Target, a PTS EIIA type-1 domain-containing protein from Actinomycetes: MTFTIYAPLSGTVEALSAVPDPVFSQEIIGPGFAIVPESEGAGATIDVADVGASTSDAGASADSLSIANAPISGTVHSLHPHAFAIKHRSGTGILVHLGIDTVNLKGEGFTVHASKGDAVKAGSPLITWDRSIARRAGLAVIVPVIALRPDVSMKLLVKPGTFVRAGVAIAECWEL

Starting binder, a nanobody numbered sequentially along its chain: EVQLVESGGGLVQAGGSLRLSCVASGIDIEYYPMAWYRQPPGNERDWVATIFFGFTFYADSVKGRFTVSRDNAKNTLYLQMNSLEPEDTATYYCWDYYNKIWGQGTLVTVSS

A model of the two together, with the target as the first chain:
């Protein structure tokens, strides 16, 4: 079964290899991509080492909030402040993970809008995320999006480095 | 700092069942991918099953007979093994993908 994955948030699409976490970057669980959220400081690239300079000094234009939406229609299979997985009717799960090591924030900066077991459509809002909390803690704010199934394939519909709006078709996924 | 301790292995007749446990400390297994591997006598370790965010995957040789699960309150990973065959004889290991840590293993012997 082939299905479309929609961008869960606005930002710049990157390959999983850009994620500073080998579980994601080595595709140990399944294929995927990553998104660098829109409005990450004063136009800076991802800077996981510089937690205070670019975002705190961005002045009136700093926008630290993202809404992470369901990337597919299905059932909310897992839901935590920092991550969720939606189960497609094919049985394939799609995980959206907000930042890296953000489980260590114990929910700070995250507001959850759904419950495990909910039926959702692609584009349904699931989590509002204040990225400034993660950045002040020195954590990467890049968002891996992966298939939780090693025997599937995923093809990006855009090239890495492309900016996308939330809700646009960004990838296709199918069983091998 | 991370430790994984397997238990529940033993001698069982073909067609029988066992449940293995892996108690983790130093990591909250709810948020990280965890796996079972097995090493038959004189052979390499073979992947058995993985769990991550409630999704489970199995090697073809165990699919339908084995079930991986976890109890987050006890920080414990389980492997329920049903319809055991002599070919399932091995030392079973719990694996932490994130920290790259093995447990000490628990021996399962399936006799015909």

All structures and binding changes here come from computational prediction rather than experimental observation.

## Variant 1

Is predicted binding lower or higher after the binder swaps F52M and F55V? Much lower. In CDR2, M52 loses the target's L95, while V55 loses its K87 and G93. Contacts also shift elsewhere, but these flat rings probably cover surface that their replacements cannot. The starting design remains the baseline.

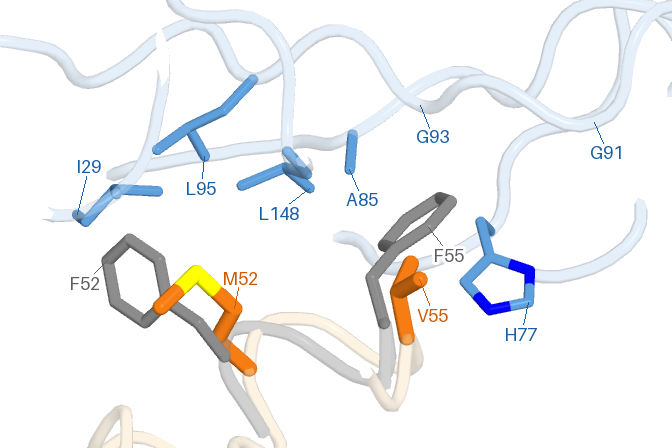
F52M and F55V near target I29, H77, L95 and L148, with old side chains gray, new ones orange and target residues blue. The close-ups each come from a single predicted structure, whose polar contacts are dashed; the description keeps to bonds found in a majority of the models.

## Variant 2

Weaker or stronger: the binder with G54S and Y98L? Far weaker in the model, with no reliable pose. G54 in CDR2 normally makes a backbone hydrogen bond to target H77, and Y98 in CDR3 touches target V23 and hydrogen-bonds to D101. Serine may strain the loop, and leucine lacks a hydrogen-bonding side chain. Neither swap is kept.

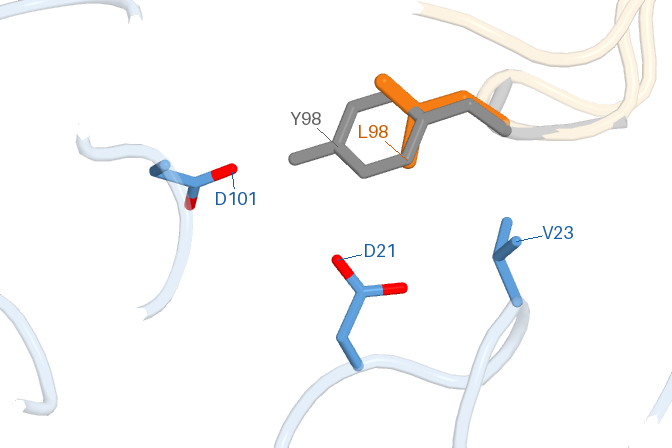
Y98L, overlaid on the baseline pose, near target D21, V23 and D101.

## Variant 3

Rank F55D with Y98I against the baseline: which is predicted to bind more strongly? The baseline, by far, and the variant's placement is uncertain. Aspartate puts a charge where F55 lies against target H77, K87, G93 and L148, and partly burying it could be costly. Isoleucine also removes the hydroxyl that bonds to target D101.

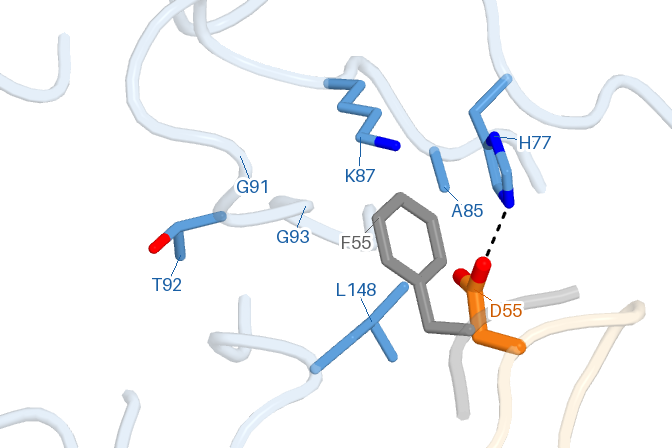
F55D near target H77, K87, G93 and L148.

## Variant 4

What do F52Y and F53M do to predicted affinity? They raise it. Y52 retains the contacts with target I29, L95 and L148. M53 keeps the backbone hydrogen bond to target S78 and the packing on S78, H80, A83 and L95, and adds F84 and A85. Flexible methionine may fit this strand surface better than a rigid ring, although its contribution is not isolated. The pair enters the baseline.

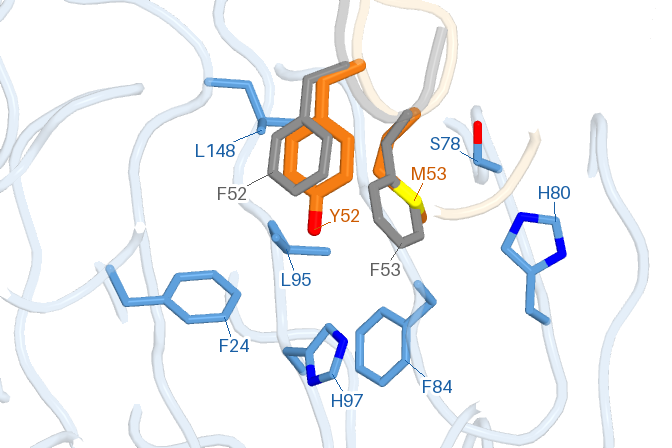
F52Y and F53M near target S78, H80, F84, L95 and L148.

## Variant 5

True or false: Y52T with F55Y weakens predicted binding. True, and severely; no dependable pose emerges. Threonine is probably too short to replace the ring spanning target I29, L95 and L148. The added hydroxyl at binder position 55 could also crowd the site, so the baseline stands.

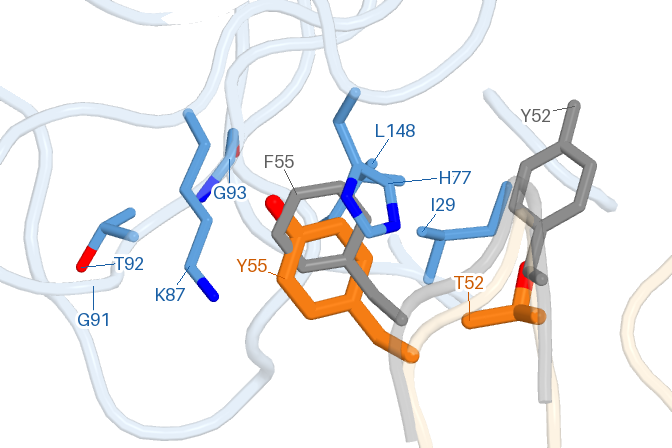
Y52T and F55Y near target I29, H77, K87 and L148.

## Variant 6

For F55H with Y98F, in which direction does computed binding move? Steeply downward, and the model cannot place the binder with confidence. Both positions remain aromatic, but histidine is smaller and more polar against target L148, and phenylalanine cannot hydrogen-bond to target D101. Aromatic character alone seems insufficient for this pair.

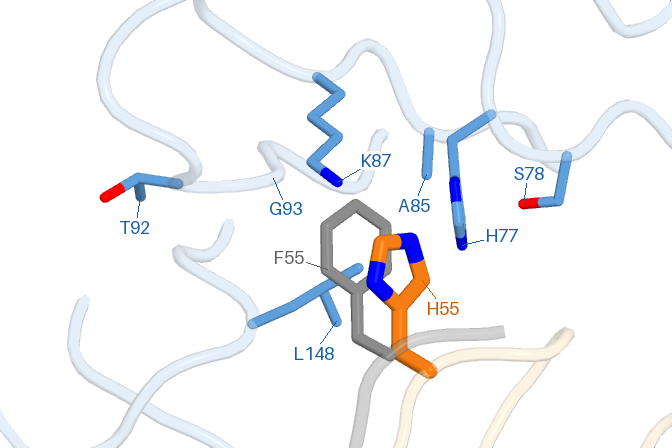
F55H near target H77, K87, G93 and L148.

## Variant 7

Is predicted binding lower or higher after G54R and Y97F? Much lower, with no trustworthy pose. Phenylalanine preserves the ring that Y97, in CDR3, rests on target I28. Arginine is the more drastic change, adding bulk and charge where the binder's backbone meets target H77, so it is the likelier cause. Both are dropped.

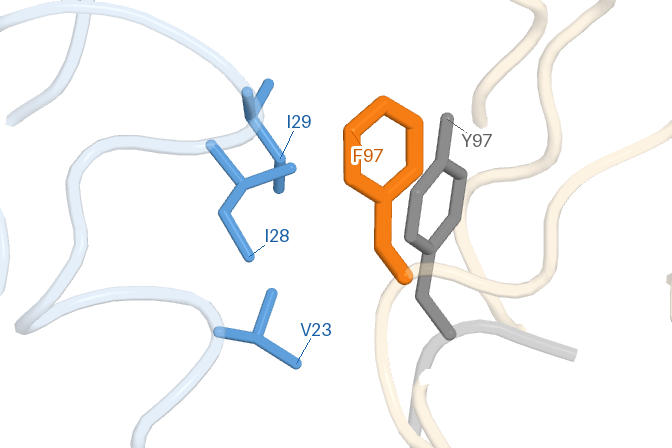
Y97F near target V23, I28 and I29.

## Variant 8

Weaker or stronger: the binder with M53F and Y98I? Much weaker, by prediction. Restoring F53 gives up target F84 and A85, while I98 exchanges the hydrogen bond to target D101 for contact with V23. That nonpolar contact apparently does not make up for the losses, and the baseline holds.

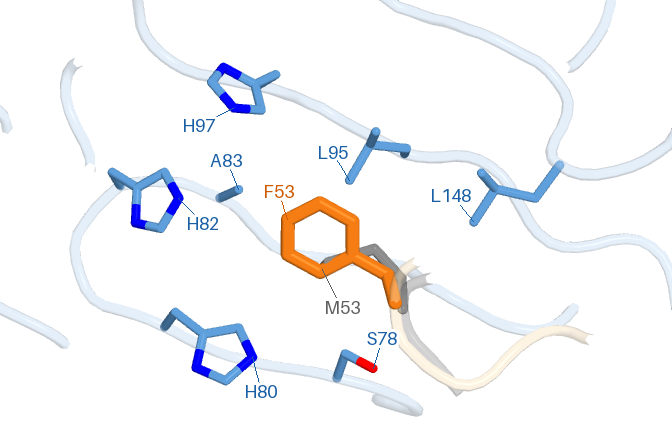
M53F near target S78, H80, A83 and L95.

## Variant 9

Rank D28K with Y98K against the baseline: which is predicted to bind more strongly? The variant. Where Y98 offers a hydrogen bond to target D101, K98 forms salt bridges with D21 and D101, suggesting that this acidic patch suits a long, positive side chain. Binder position 28, in CDR1, makes no lasting contact before or after, though its charge reversal could contribute from a distance. Both swaps are carried forward.

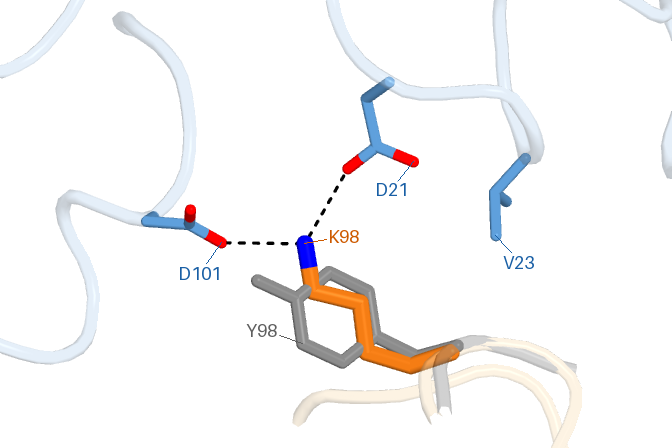
Y98K near target D21, V23 and D101.

## Variant 10

What do P33F and Y97F do to predicted affinity? They lower it sharply. F33 in CDR1 still touches target V23 and I29, and F97 still touches I28, but the binder's Y52 loses target I29. The contacts explain little of so large a drop; a bulky ring replacing proline may disturb the loop or its neighbors.

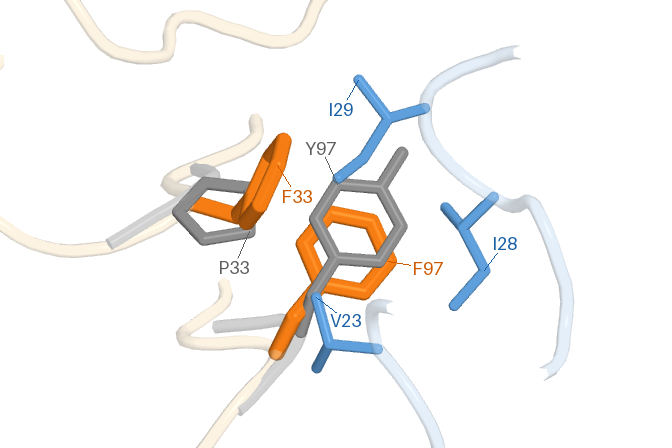
P33F and Y97F near target V23, I28 and I29.

## Variant 11

True or false: F57T with N99H weakens predicted binding. False, it strengthens it. T57 in CDR2 releases target L148 but stays against R149 and P150, and the binder's Y32 picks up target V103. Position 99 in CDR3 has no stable contact as either residue. The source of the gain is unclear, but a large ring at 57 seems unnecessary. This becomes the baseline.

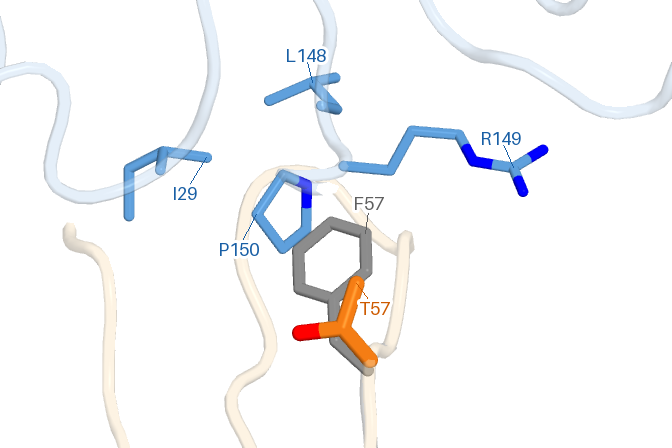
F57T near target L148, R149 and P150.

## Variant 12

For Y52R with M53V, in which direction does computed binding move? Far downward, leaving the pose unresolved. Arginine brings charge to the hydrophobic patch of target I29, L95 and L148, and short, branched valine probably lacks methionine's reach toward F84 and A85. Either could be responsible, and neither is kept.

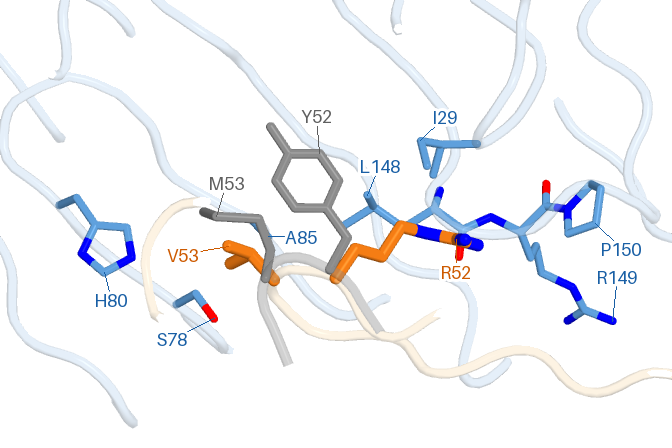
Y52R and M53V, overlaid on the baseline pose, near target I29, S78, H80, A85 and L148.

## Variant 13

Is predicted binding lower or higher after M53F and K98I? Lower. F53 gains target H97 but again loses F84 and A85. I98 touches target V23 at the expense of the salt bridges to D21 and D101. As in variant 8, the combination seems a poorer match, so M53 and K98 stay.

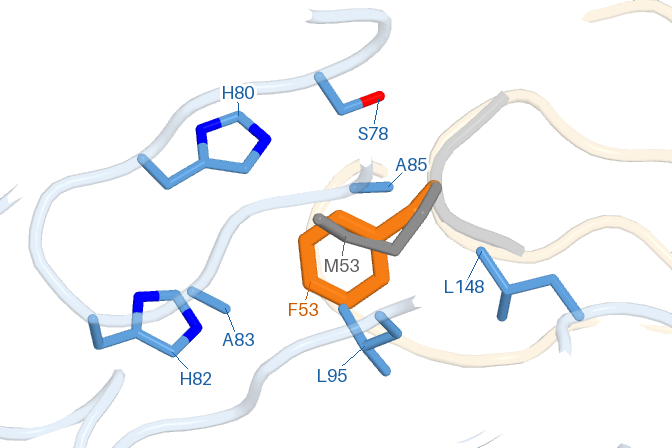
M53F near target S78, H80, A83 and L95.

## Variant 14

Weaker or stronger: the binder with Y31Q and M53A? Far weaker in the model, which finds no convincing pose. Y31 in CDR1 normally lies against target H80, H82 and V103, and M53 also meets H80. Removing the ring and trimming methionine to a methyl group probably strips much of the packing from this region.

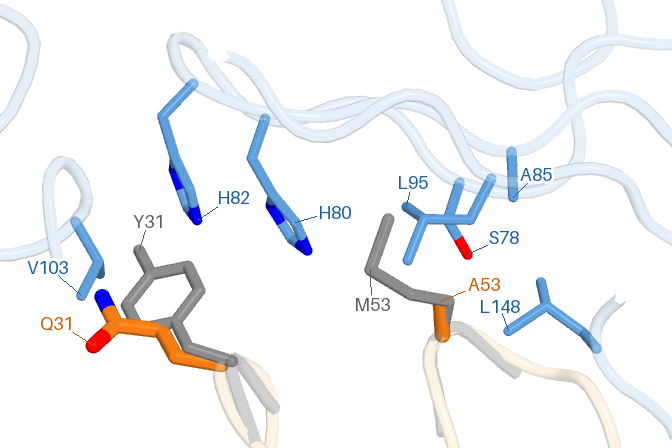
Y31Q and M53A, overlaid on the baseline pose, near target H80, H82, L95 and V103.

## Variant 15

Rank M34L with T57N against the baseline: which is predicted to bind more strongly? Neither; they look equivalent. Position 34 in CDR1 makes no persistent target contact either way. N57 keeps target R149 and P150 and adds a hydrogen bond to the L148 backbone, which may merely replace bonds to water. The baseline retains M34 and T57.

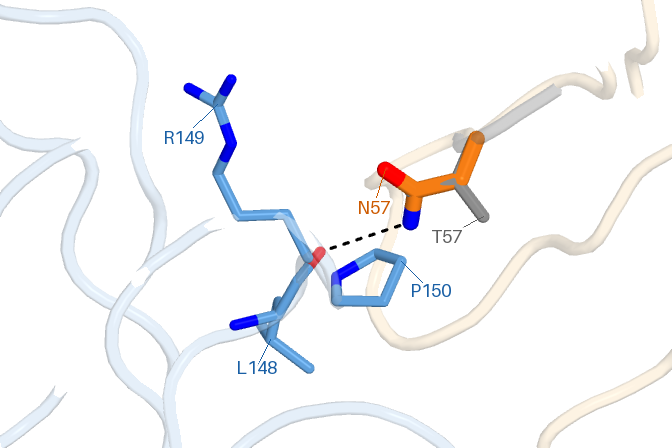
T57N near target L148, R149 and P150.

## Variant 16

What do Y52L and F55W do to predicted affinity? They reduce it greatly. W55 extends to target G91 and T92 and hydrogen-bonds to the L148 backbone. However, L52 loses target L95 and L148, the binder's M53 loses F84 and A85, and its P33 loses I29. The smaller leucine, the larger tryptophan or both may unseat the central packing.

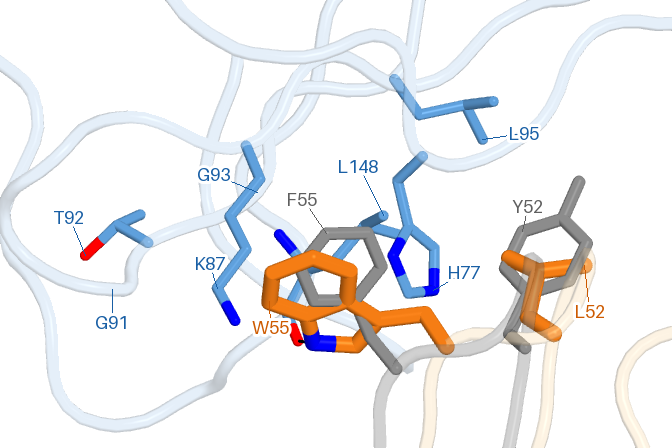
Y52L and F55W near target H77, G91, T92, L95 and L148.

## Variant 17

True or false: Y31L with Y52P weakens predicted binding. True, by a wide margin, and the binding geometry becomes uncertain. The swaps remove the ring against target H80, H82 and V103 and the ring against I29, L95 and L148. Proline may also distort CDR2. The baseline is unchanged.

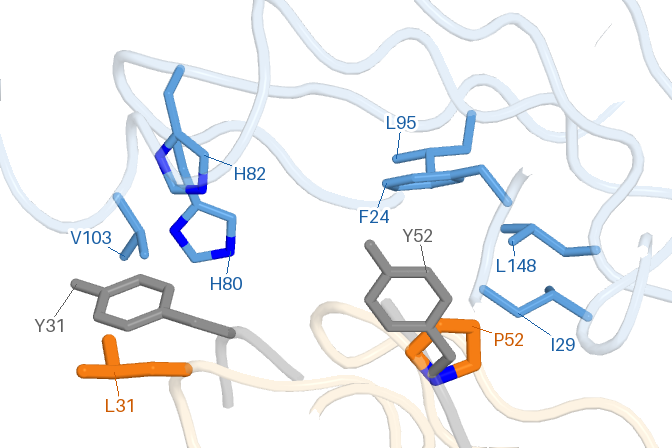
Y31L and Y52P near target I29, H80, H82, L95 and V103.

## Variant 18

For Y97F with K100E, in which direction does computed binding move? Neither way appreciably, so the pair is not adopted. F97 rests on target I28 as tyrosine does, and position 100 in CDR3 has no sustained contact with either charge. Unless the effects cancel, the Y97 hydroxyl is dispensable, which points to G54R and P33F as the liabilities in variants 7 and 10.

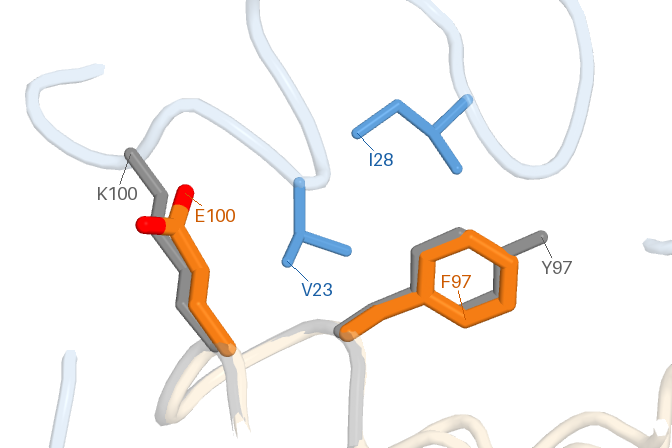
Y97F and K100E, shown with target V23 and I28.

## The final design and the target's preferences

The best design is variant 11, carrying D28K, F52Y, F53M, F57T, Y98K and N99H. It has a confidently modelled interface and is predicted to bind far better than the starting design.

Final sequence: EVQLVESGGGLVQAGGSLRLSCVASGIKIEYYPMAWYRQPPGNERDWVATIYMGFTTYADSVKGRFTVSRDNAKNTLYLQMNSLEPEDTATYYCWDYKHKIWGQGTLVTVSS

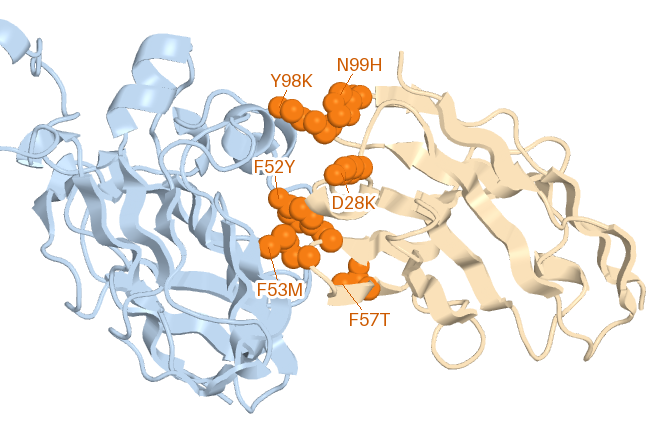
The final complex, with the target pale blue, the binder pale orange and side chains that differ from the start as orange spheres.

Because every swap comes with a partner, preferences at single positions are inferences. The predictions favor an interface centered on CDR2: tyrosine or phenylalanine at binder position 52 over target I29, L95 and L148; flexible methionine at 53 reaching F84 and A85; glycine at 54 beside H77; and phenylalanine at 55 against H77, K87, G93 and L148.

Around this core, they favor the binder's Y31 against target H80, H82 and V103, compact P33 against V23 and I29, an aromatic ring at 97 on I28, and positively charged K98 between D21 and D101. A small polar residue, threonine or asparagine, suffices at 57.

The changes to avoid, judging by the predictions, are removing the rings at binder positions 31 or 52, shortening 53, enlarging 33 or 54, replacing F55 even with another aromatic, introducing charge into the CDR2 core, and placing a purely hydrophobic side chain at 98.